Biochemist: The target is a phage envelope protein from Legionella, possibly just one domain: MQNTPSNIAIKIKDLCVARAKSPGDFTEFTNQLMALGVIRQTYDVLEDSLYFYSKDTMLYRLALSETTNKANQTKFIFGDSLDEARVKNAIENLDTKKLSVFEFHRELAQAGIVYVSVFLNMKTIYYFGQDGKYFLEKY
The starting design is a 76-residue minibinder: MKIAAIFLFFQLDMMIIYYRQLLEDGKLSKEDLEEFEENLEKYKEIFGLSEEDEEFLEDLLEELKEEYEEQQKEKS

This is the structural model for those sequences.
Amino acid sequence: MQNTPSNIAIKIKDLCVARAKSPGDFTEFTNQLMALGVIRQTYDVLEDSLYFYSKDTMLYRLALSETTNKANQTKFIFGDSLDEARVKNAIENLDTKKLSVFEFHRELAQAGIVYVSVFLNMKTIYYFGQDGKYFLEKY
Amino acid sequence: MKIAAIFLFFQLDMMIIYYRQLLEDGKLSKEDLEEFEENLEKYKEIFGLSEEDEEFLEDLLEELKEEYEEQQKEKS
């Protein structure tokens, strides 16, 4: 079986579609990504884009803002430094339905988050701030 | 078992992008619209959505239905 980067990108796209249609087990999703050679998934808050990386290559980019948040990209004001307490509060409020997904994106930006990176082998999510600080969450 | 909030965010965005892409490609079918509605109900049941998120997704569904109907008129 030939696994070129373009072939892998198609498989990642198909996997994302399958997961979007069958919501649920994130661990299964990450295992399937790992089987394709993905070691890191990064959300770029400014671009509103997901990137999927192998060790050596960016395999696939999914641009979220093109369809959901075009007007909102111009509204977000990014904080200058990581406000960890604000991010954690936003996470809790999203989980308890006190915050919309739309408002959550704004909260990430205002709390100074620039990247959210999932390191799949470590089962760890990093939240990186404008000032180079970070915190992490295990899953 | 609690799913980290960021993953709910990604799953909702991926669903929205999927159906919008079908519409842009002229490949959105009536069955796809029914599937989107079913998936929205599943997300409400499994993850629980805020009232604002539900309203946003319902507005999106209505927009897709209107665009689908417009595309069908252009084919006749």
């Amino acid at each position: 079986m030939q696994n070129t980067p373009s072939n892998i990108a198609i498989k990642i796209k198909d996997l994302c579609v399958a997961r979007a249609k069958s919501p649920g087990d994130f661990t299964e999703f990450t295992n399937q990504l790992m089987a394709l050679g993905v070691i890191r998934q990064t959300y770029d808050v400014l671009e509103d884009s997901l990137y999927f990386y192998s060790k050596d290559t960016m395999l696939y980019r999914l641009a979220l803002s093109e369809t959901t948040n075009k007007a909102n990209q111009t509204k977000f004001i990014f904080g200058d430094s990581l406000d960890e307490a604000r991010v954690k509060n936003a996470i809790e409020n999203l989980d308890t339905k006190k915050l919309s997904v739309f408002e959550f994106h704004r909260e990430l930006a205002q709390a100074g988050i620039v990247y959210v990176s999932v390191f799949l082998n470590m089962k760890t999510i990093y939240y990186f701030g404008q000032d180079g600080k970070y915190f992490l969450e295990k899953y | 078992m609690k799913i980290a909030a960021i993953f709910l965010f990604f799953q909702l965005d991926m669903m929205i992008i999927y159906y919008r892409q079908l519409l842009e490609d002229g490949k959105l079918s009536k069955e796809d619209l029914e599937e989107f509605e079913e998936n929205l109900e599943k997300y409400k049941e499994i993850f629980g959505l805020s009232e604002e998120d539900e309203e946003f997704l319902e507005d999106l569904l209505e927009e897709l239905k209107e665009e689908y109907e417009e595309q069908q008129k252009e084919k006749s």
How does it sit?

Structural biologist: Its first helix lays Ile6, Phe7, Phe9, Phe10 and Met14 against a largely hydrophobic target surface. The second meets target Ala20, Lys21 and Pro23, and the third reaches target Ser100 and Val101. All structures and outcomes here are computed, with each interface assessed in a model rather than measured.

Biochemist: What happens with glutamine in place of the binder's Asp13 and leucine in place of Met15?

Structural biologist: Predicted affinity increases greatly, making this the baseline. Gln13 still touches target Leu64 but removes a negative charge beside target Asp48, probably easing repulsion. Leu15 settles against target Ala20, which methionine only grazed. Either swap could contribute.

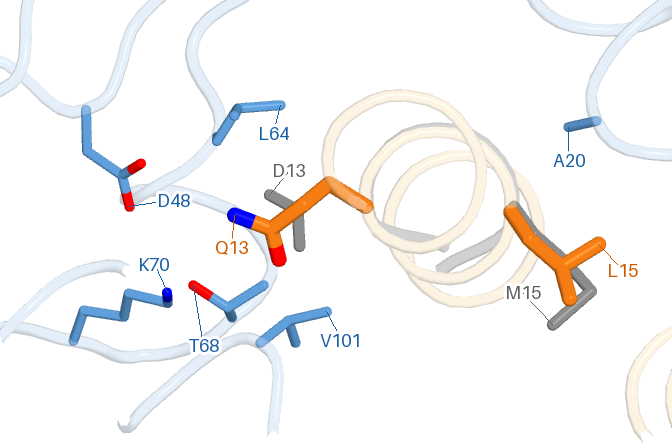
Gln13 and Leu15 near target Ala20, Asp48 and Leu64, with old side chains gray, new ones orange and target residues blue. Each close-up shows one of several predicted models, with close polar atoms joined by dashes; a bond that most other predictions lack is treated as absent in the text.

Biochemist: And aspartate in place of Phe7, with histidine in place of the binder's Tyr43?

Structural biologist: The modelled interface deteriorates sharply. Asp7 gains a salt bridge to target Arg19 but gives up target Val118, Ile125 and Tyr139. His43 keeps the hydrogen bond to target Ala20's backbone while losing target Pro23. Lost packing at either position may matter.

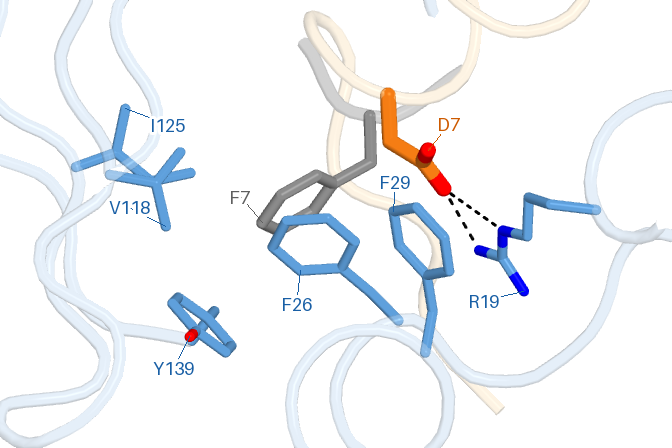
Asp7 near target Arg19 and Phe26.

Biochemist: What about leucine in place of Phe7 and arginine in place of Gln11?

Structural biologist: Predicted affinity decreases steeply. Of the ring's target partners, Leu7 retains only Phe26. Arg11 hydrogen-bonds to target Gly24's backbone but brings positive charge beside target Arg19, a plausible penalty.

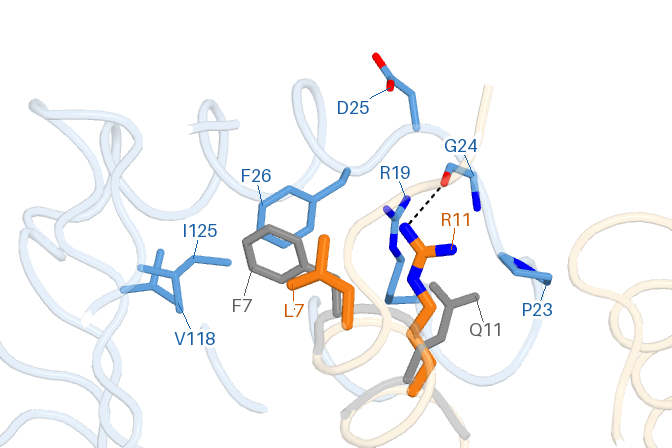
Leu7 and Arg11 near target Arg19, Gly24 and Phe26.

Biochemist: Arginine in place of Ile3, and histidine in place of Ile46?

Structural biologist: Predicted affinity hardly moves, so the baseline stays. Arg3 still meets target Phe26. His46, on the second helix, loses target Pro23, suggesting that contact is dispensable.

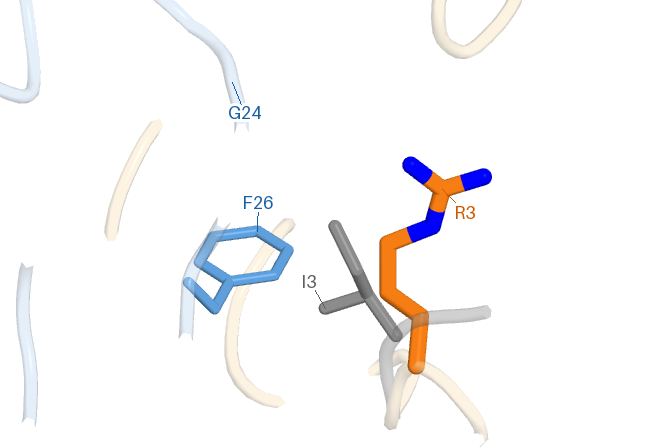
Arg3 near target Gly24 and Phe26.

Biochemist: How about arginine in place of Met1 and valine in place of Ala5?

Structural biologist: The modelled interface is essentially unchanged, and neither swap is kept. Position 1 has no lasting contact either way. The bulkier Val5 adds target Ile91 to Leu94 and Asp95, without evident benefit.

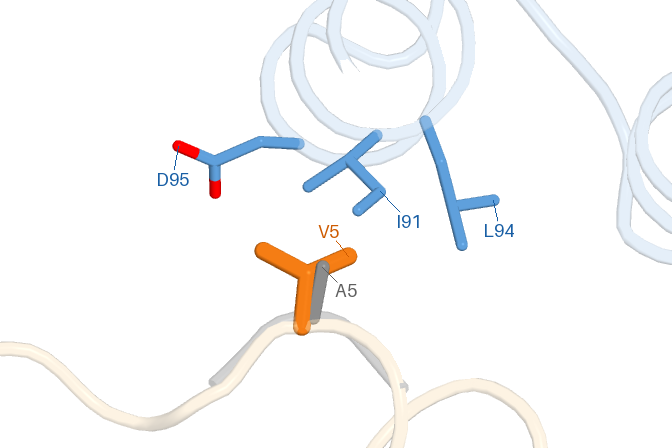
Val5 beside target Ile91, Leu94 and Asp95.

Biochemist: Tryptophan in place of Ile6, with glutamate in place of Ser50?

Structural biologist: There is a large decrease in predicted affinity. Trp6 trades target Ile125 for Val118, the binder shifts, and its Phe7 loses target Val118, Ile125 and Tyr139, perhaps through crowding. In the loop, Glu50 leaves target Lys97 and approaches the like-charged target Glu103.

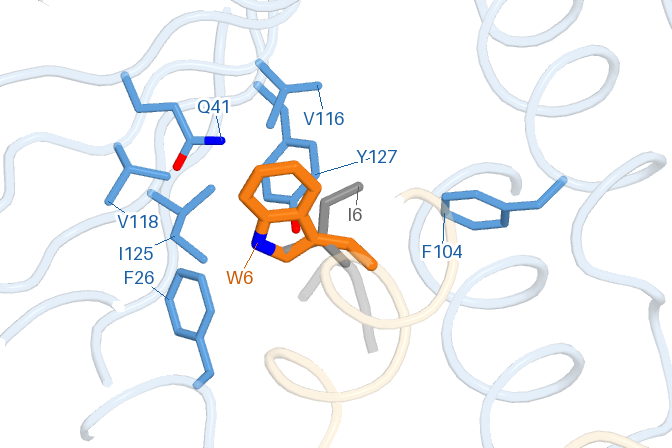
Trp6 among target Phe104, Val116, Val118 and Ile125.

Biochemist: And leucine in place of Gln11, plus phenylalanine in place of Tyr43?

Structural biologist: The modelled interface deteriorates badly. Leu11 stays against target Arg19 but exchanges target Pro23 for Ala20. Without a hydroxyl, Phe43 cannot hydrogen-bond to target Ala20's backbone, and it also leaves Pro23. That lost anchor may contribute.

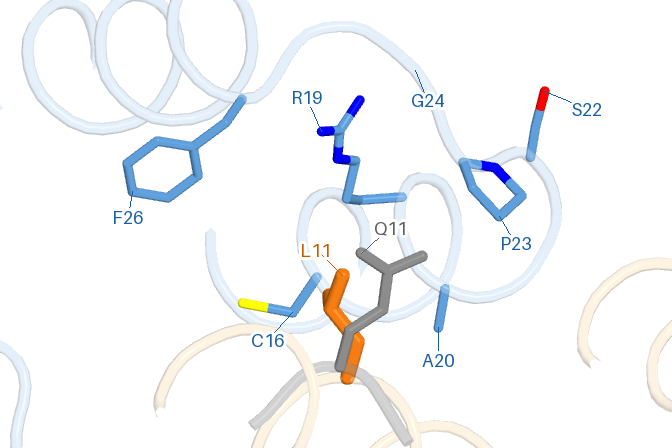
Leu11 near target Arg19, Ala20 and Pro23.

Biochemist: What comes of tryptophan in place of Phe7 and asparagine in place of Glu35?

Structural biologist: Predicted affinity holds about level, leaving the baseline as it is. Trp7 keeps target Phe26 and Val118, exchanging Ile125 and Tyr139 for Phe29, Thr30 and Gln41. Asn35 forfeits the salt bridge to target Lys21. Both may be tolerated, or their effects may cancel.

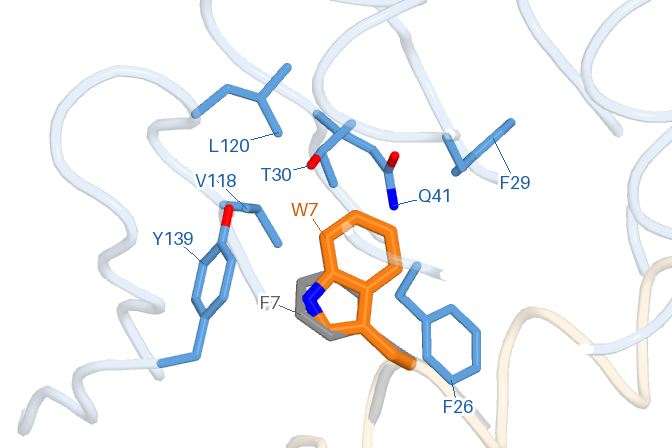
Trp7 among target Phe26, Phe29, Thr30, Gln41 and Val118.

Biochemist: Arginine in place of Gln21, and glycine in place of Phe47?

Structural biologist: Predicted affinity decreases substantially. Arg21 gains a hydrogen bond to target Ala63's backbone. Gly47 preserves the backbone bond to target Lys97 but has no ring to cover target Pro23, and glycine may also loosen the second helix.

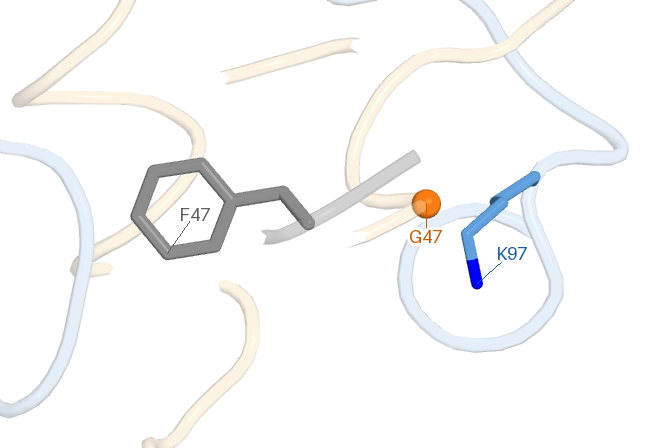
Gly47 near target Lys97, with the old binder overlaid on the new pose.

Biochemist: What about alanine in place of Phe9 and lysine in place of Ile46?

Structural biologist: The modelled interface deteriorates. Phe9 spans target Tyr43, Val101, Phe104 and His105, whereas alanine reaches only Val101, probably leaving a gap. Lys46 exchanges nonpolar contact with target Pro23 for a hydrogen bond to its backbone.

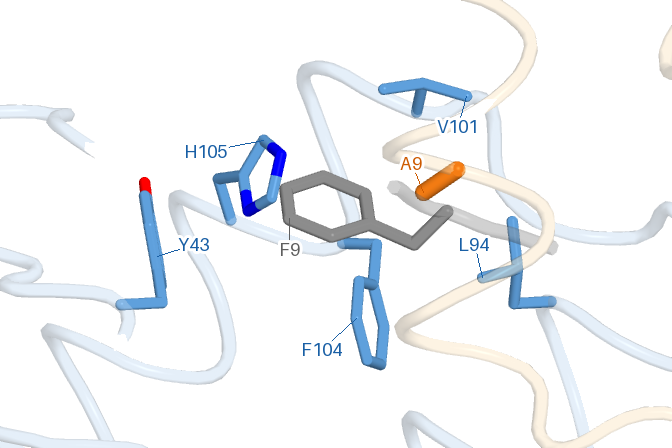
Ala9 facing target Tyr43, Val101, Phe104 and His105.

Biochemist: And alanine in place of Phe9 alongside isoleucine in place of Phe10?

Structural biologist: Here the decrease in predicted affinity is large. Ala9 sheds the same contacts, while Ile10 holds target Leu50 but loses target Gln41 and Tyr43. Neither position now covers that tyrosine, which may explain the steeper decline.

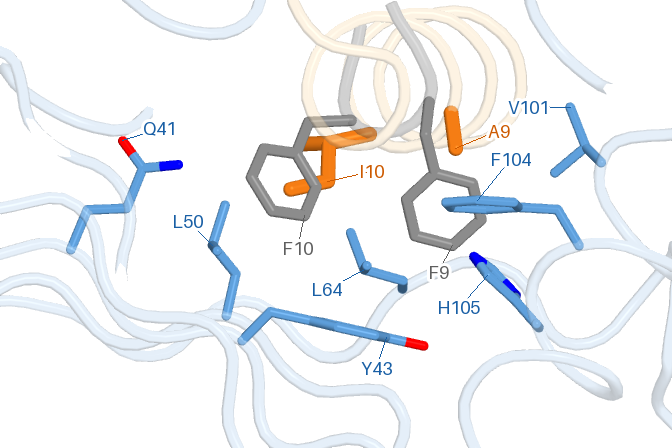
Ala9 and Ile10 near target Tyr43, Leu50 and Val101.

Biochemist: Histidine in place of Ile17, with alanine in place of Asn39?

Structural biologist: The modelled interface improves, and both swaps join the baseline. His17 keeps target Leu64, trades Thr67 for Leu62 and hydrogen-bonds to target Ala63's backbone, which isoleucine's side chain cannot do. Ala39 still touches target Lys21, and binder Gln13 now bonds to target Asp48. The credit can't be divided.

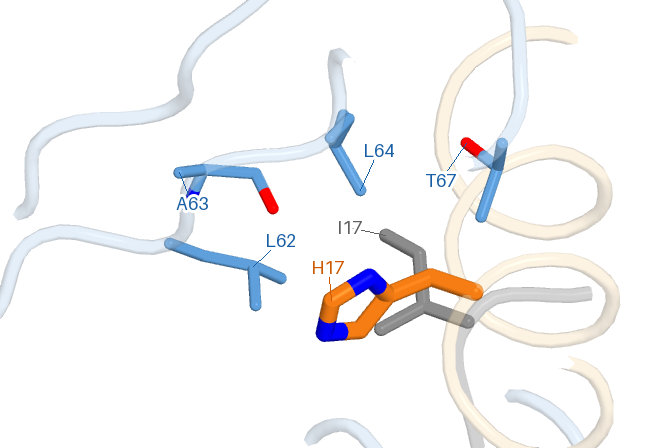
His17 beside target Leu62, Ala63 and Leu64.

Biochemist: How do leucine in place of Ile6 and phenylalanine in place of Ser50 fare?

Structural biologist: Predicted affinity decreases sharply. Leu6 keeps target Phe104 and Ile125 but misses Val116, so isoleucine's branching may fit better. Phe50 spreads along the target loop from Lys97 to Ser100, while binder Glu52 loses its hydrogen bond to that serine.

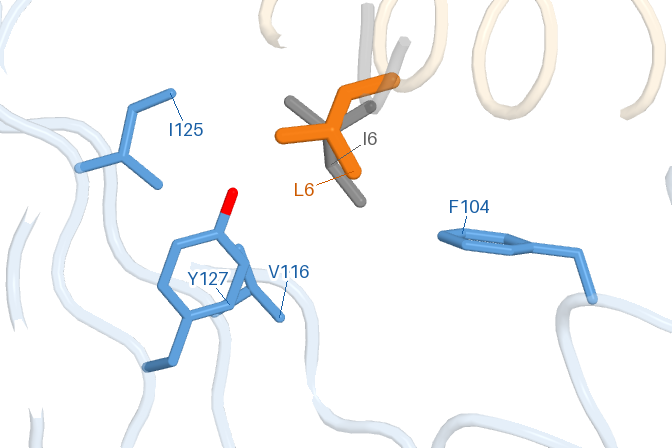
Leu6 near target Phe104, Val116 and Ile125.

Biochemist: Histidine in place of Ala4, and serine in place of His17?

Structural biologist: Predicted affinity is much the same, so His17 and Ala4 stay. His4 reaches target Phe26, while Ser17 retains only target Leu64 and loses the backbone bond. Either that bond matters little or the new contact offsets it.

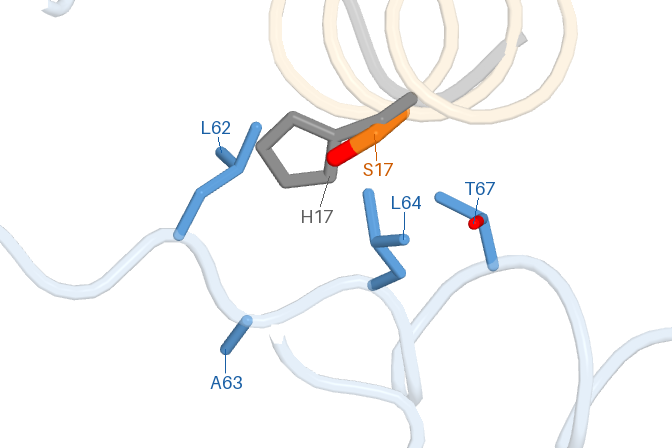
Ser17 near target Leu62, Ala63 and Leu64.

Biochemist: What about proline in place of Ala4 and phenylalanine in place of Ile46?

Structural biologist: Predicted affinity increases, giving a new baseline. Just before the first helix, where alanine only brushed the target, Pro4 nestles against target Phe26, Ile125 and Tyr139. Phe46 makes no persistent target contact, so proline is the likelier contributor, though it isn't isolated.

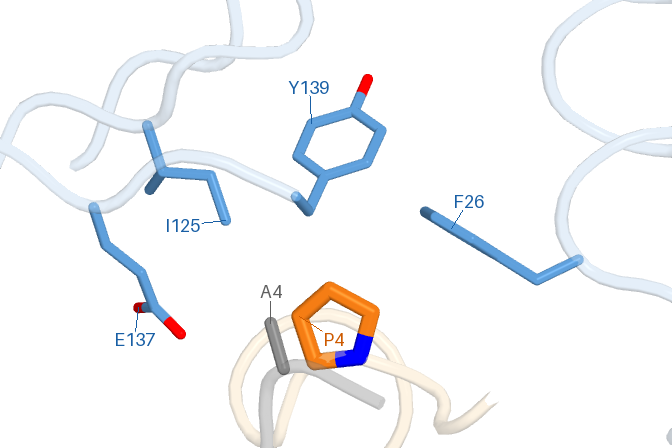
Pro4 against target Phe26, Ile125 and Tyr139.

Biochemist: Proline in place of Phe10, with isoleucine in place of Gln13?

Structural biologist: The modelled interface deteriorates severely. Pro10 loses target Gln41 and Leu50 and probably distorts the helix, since binder Ile6 and Phe9 both leave target Phe104. Ile13 adds target Thr67, Thr68 and Phe102 but cannot hydrogen-bond to target Asp48.

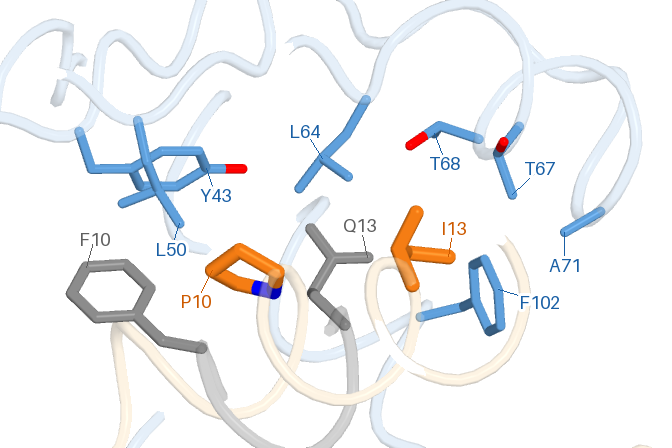
Pro10 and Ile13 near target Tyr43, Leu64 and Phe102.

Biochemist: And histidine in place of Tyr43, with asparagine in place of Gly48?

Structural biologist: Predicted affinity decreases. His43 keeps target Pro23 and the bond to target Ala20's backbone, but no longer rests against that alanine, while binder Leu15 and Tyr19 lose target Lys21. Asn48, in the loop, leans on target Lys97. The smaller ring may fit less snugly.

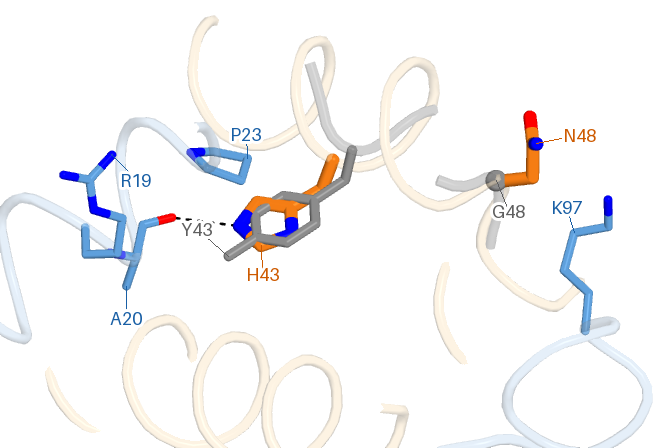
His43 and Asn48 near target Ala20, Pro23 and Lys97.

Biochemist: What about aspartate in place of Phe7 and leucine in place of Met14?

Structural biologist: Predicted affinity shows no clear change, and the baseline stands. Leu14 keeps target Cys16, Ala20 and Leu62 but drops Val17. Asp7 again trades packing for a salt bridge with target Arg19. Its earlier poor showing may therefore owe much to His43, or Pro4 or Leu14 may compensate here; the contacts don't settle it.

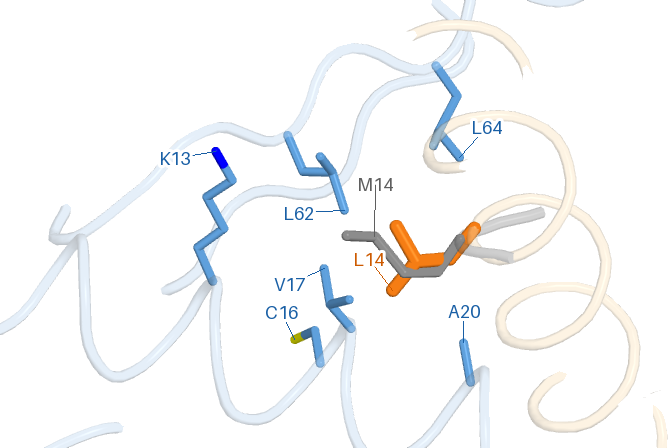
Leu14 among target Cys16, Ala20 and Leu62.

Biochemist: Which design comes out best?

Structural biologist: The one carrying Pro4, Gln13, Leu15, His17, Ala39 and Phe46, with a confidently modelled interface and predicted affinity far above the start: MKIPAIFLFFQLQMLIHYYRQLLEDGKLSKEDLEEFEEALEKYKEFFGLSEEDEEFLEDLLEELKEEYEEQQKEKS

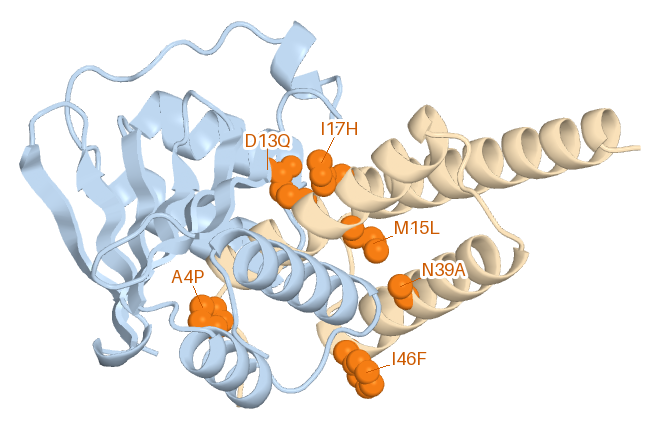
The final complex, with the target pale blue, the binder pale orange and side chains differing from the start as orange spheres.

Biochemist: So what does this target want from a binder?

Structural biologist: Bearing in mind that the swaps come in pairs, the predictions favor a well-fitted hydrophobic first helix: isoleucine at 6 against target Phe104, Val116 and Ile125, aromatic rings at 9 and 10 around target Tyr43, and methionine or leucine at 14. Proline at 4 and leucine at 15 appear to extend that packing. Position 7 is less settled, with phenylalanine retained but tryptophan and aspartate each tolerated in one setting.

Along the polar edge, they favor neutral glutamine at 13 beside target Asp48 and, less firmly, histidine at 17 near target Leu64 and Thr67. On the second helix, they favor tyrosine at 43, bonded to target Ala20's backbone, and phenylalanine at 47 over target Pro23.

They argue against like charges facing target Asp48 or Arg19, larger side chains at 50, proline within the first helix, and reshaping position 6 or shrinking 9 and 10.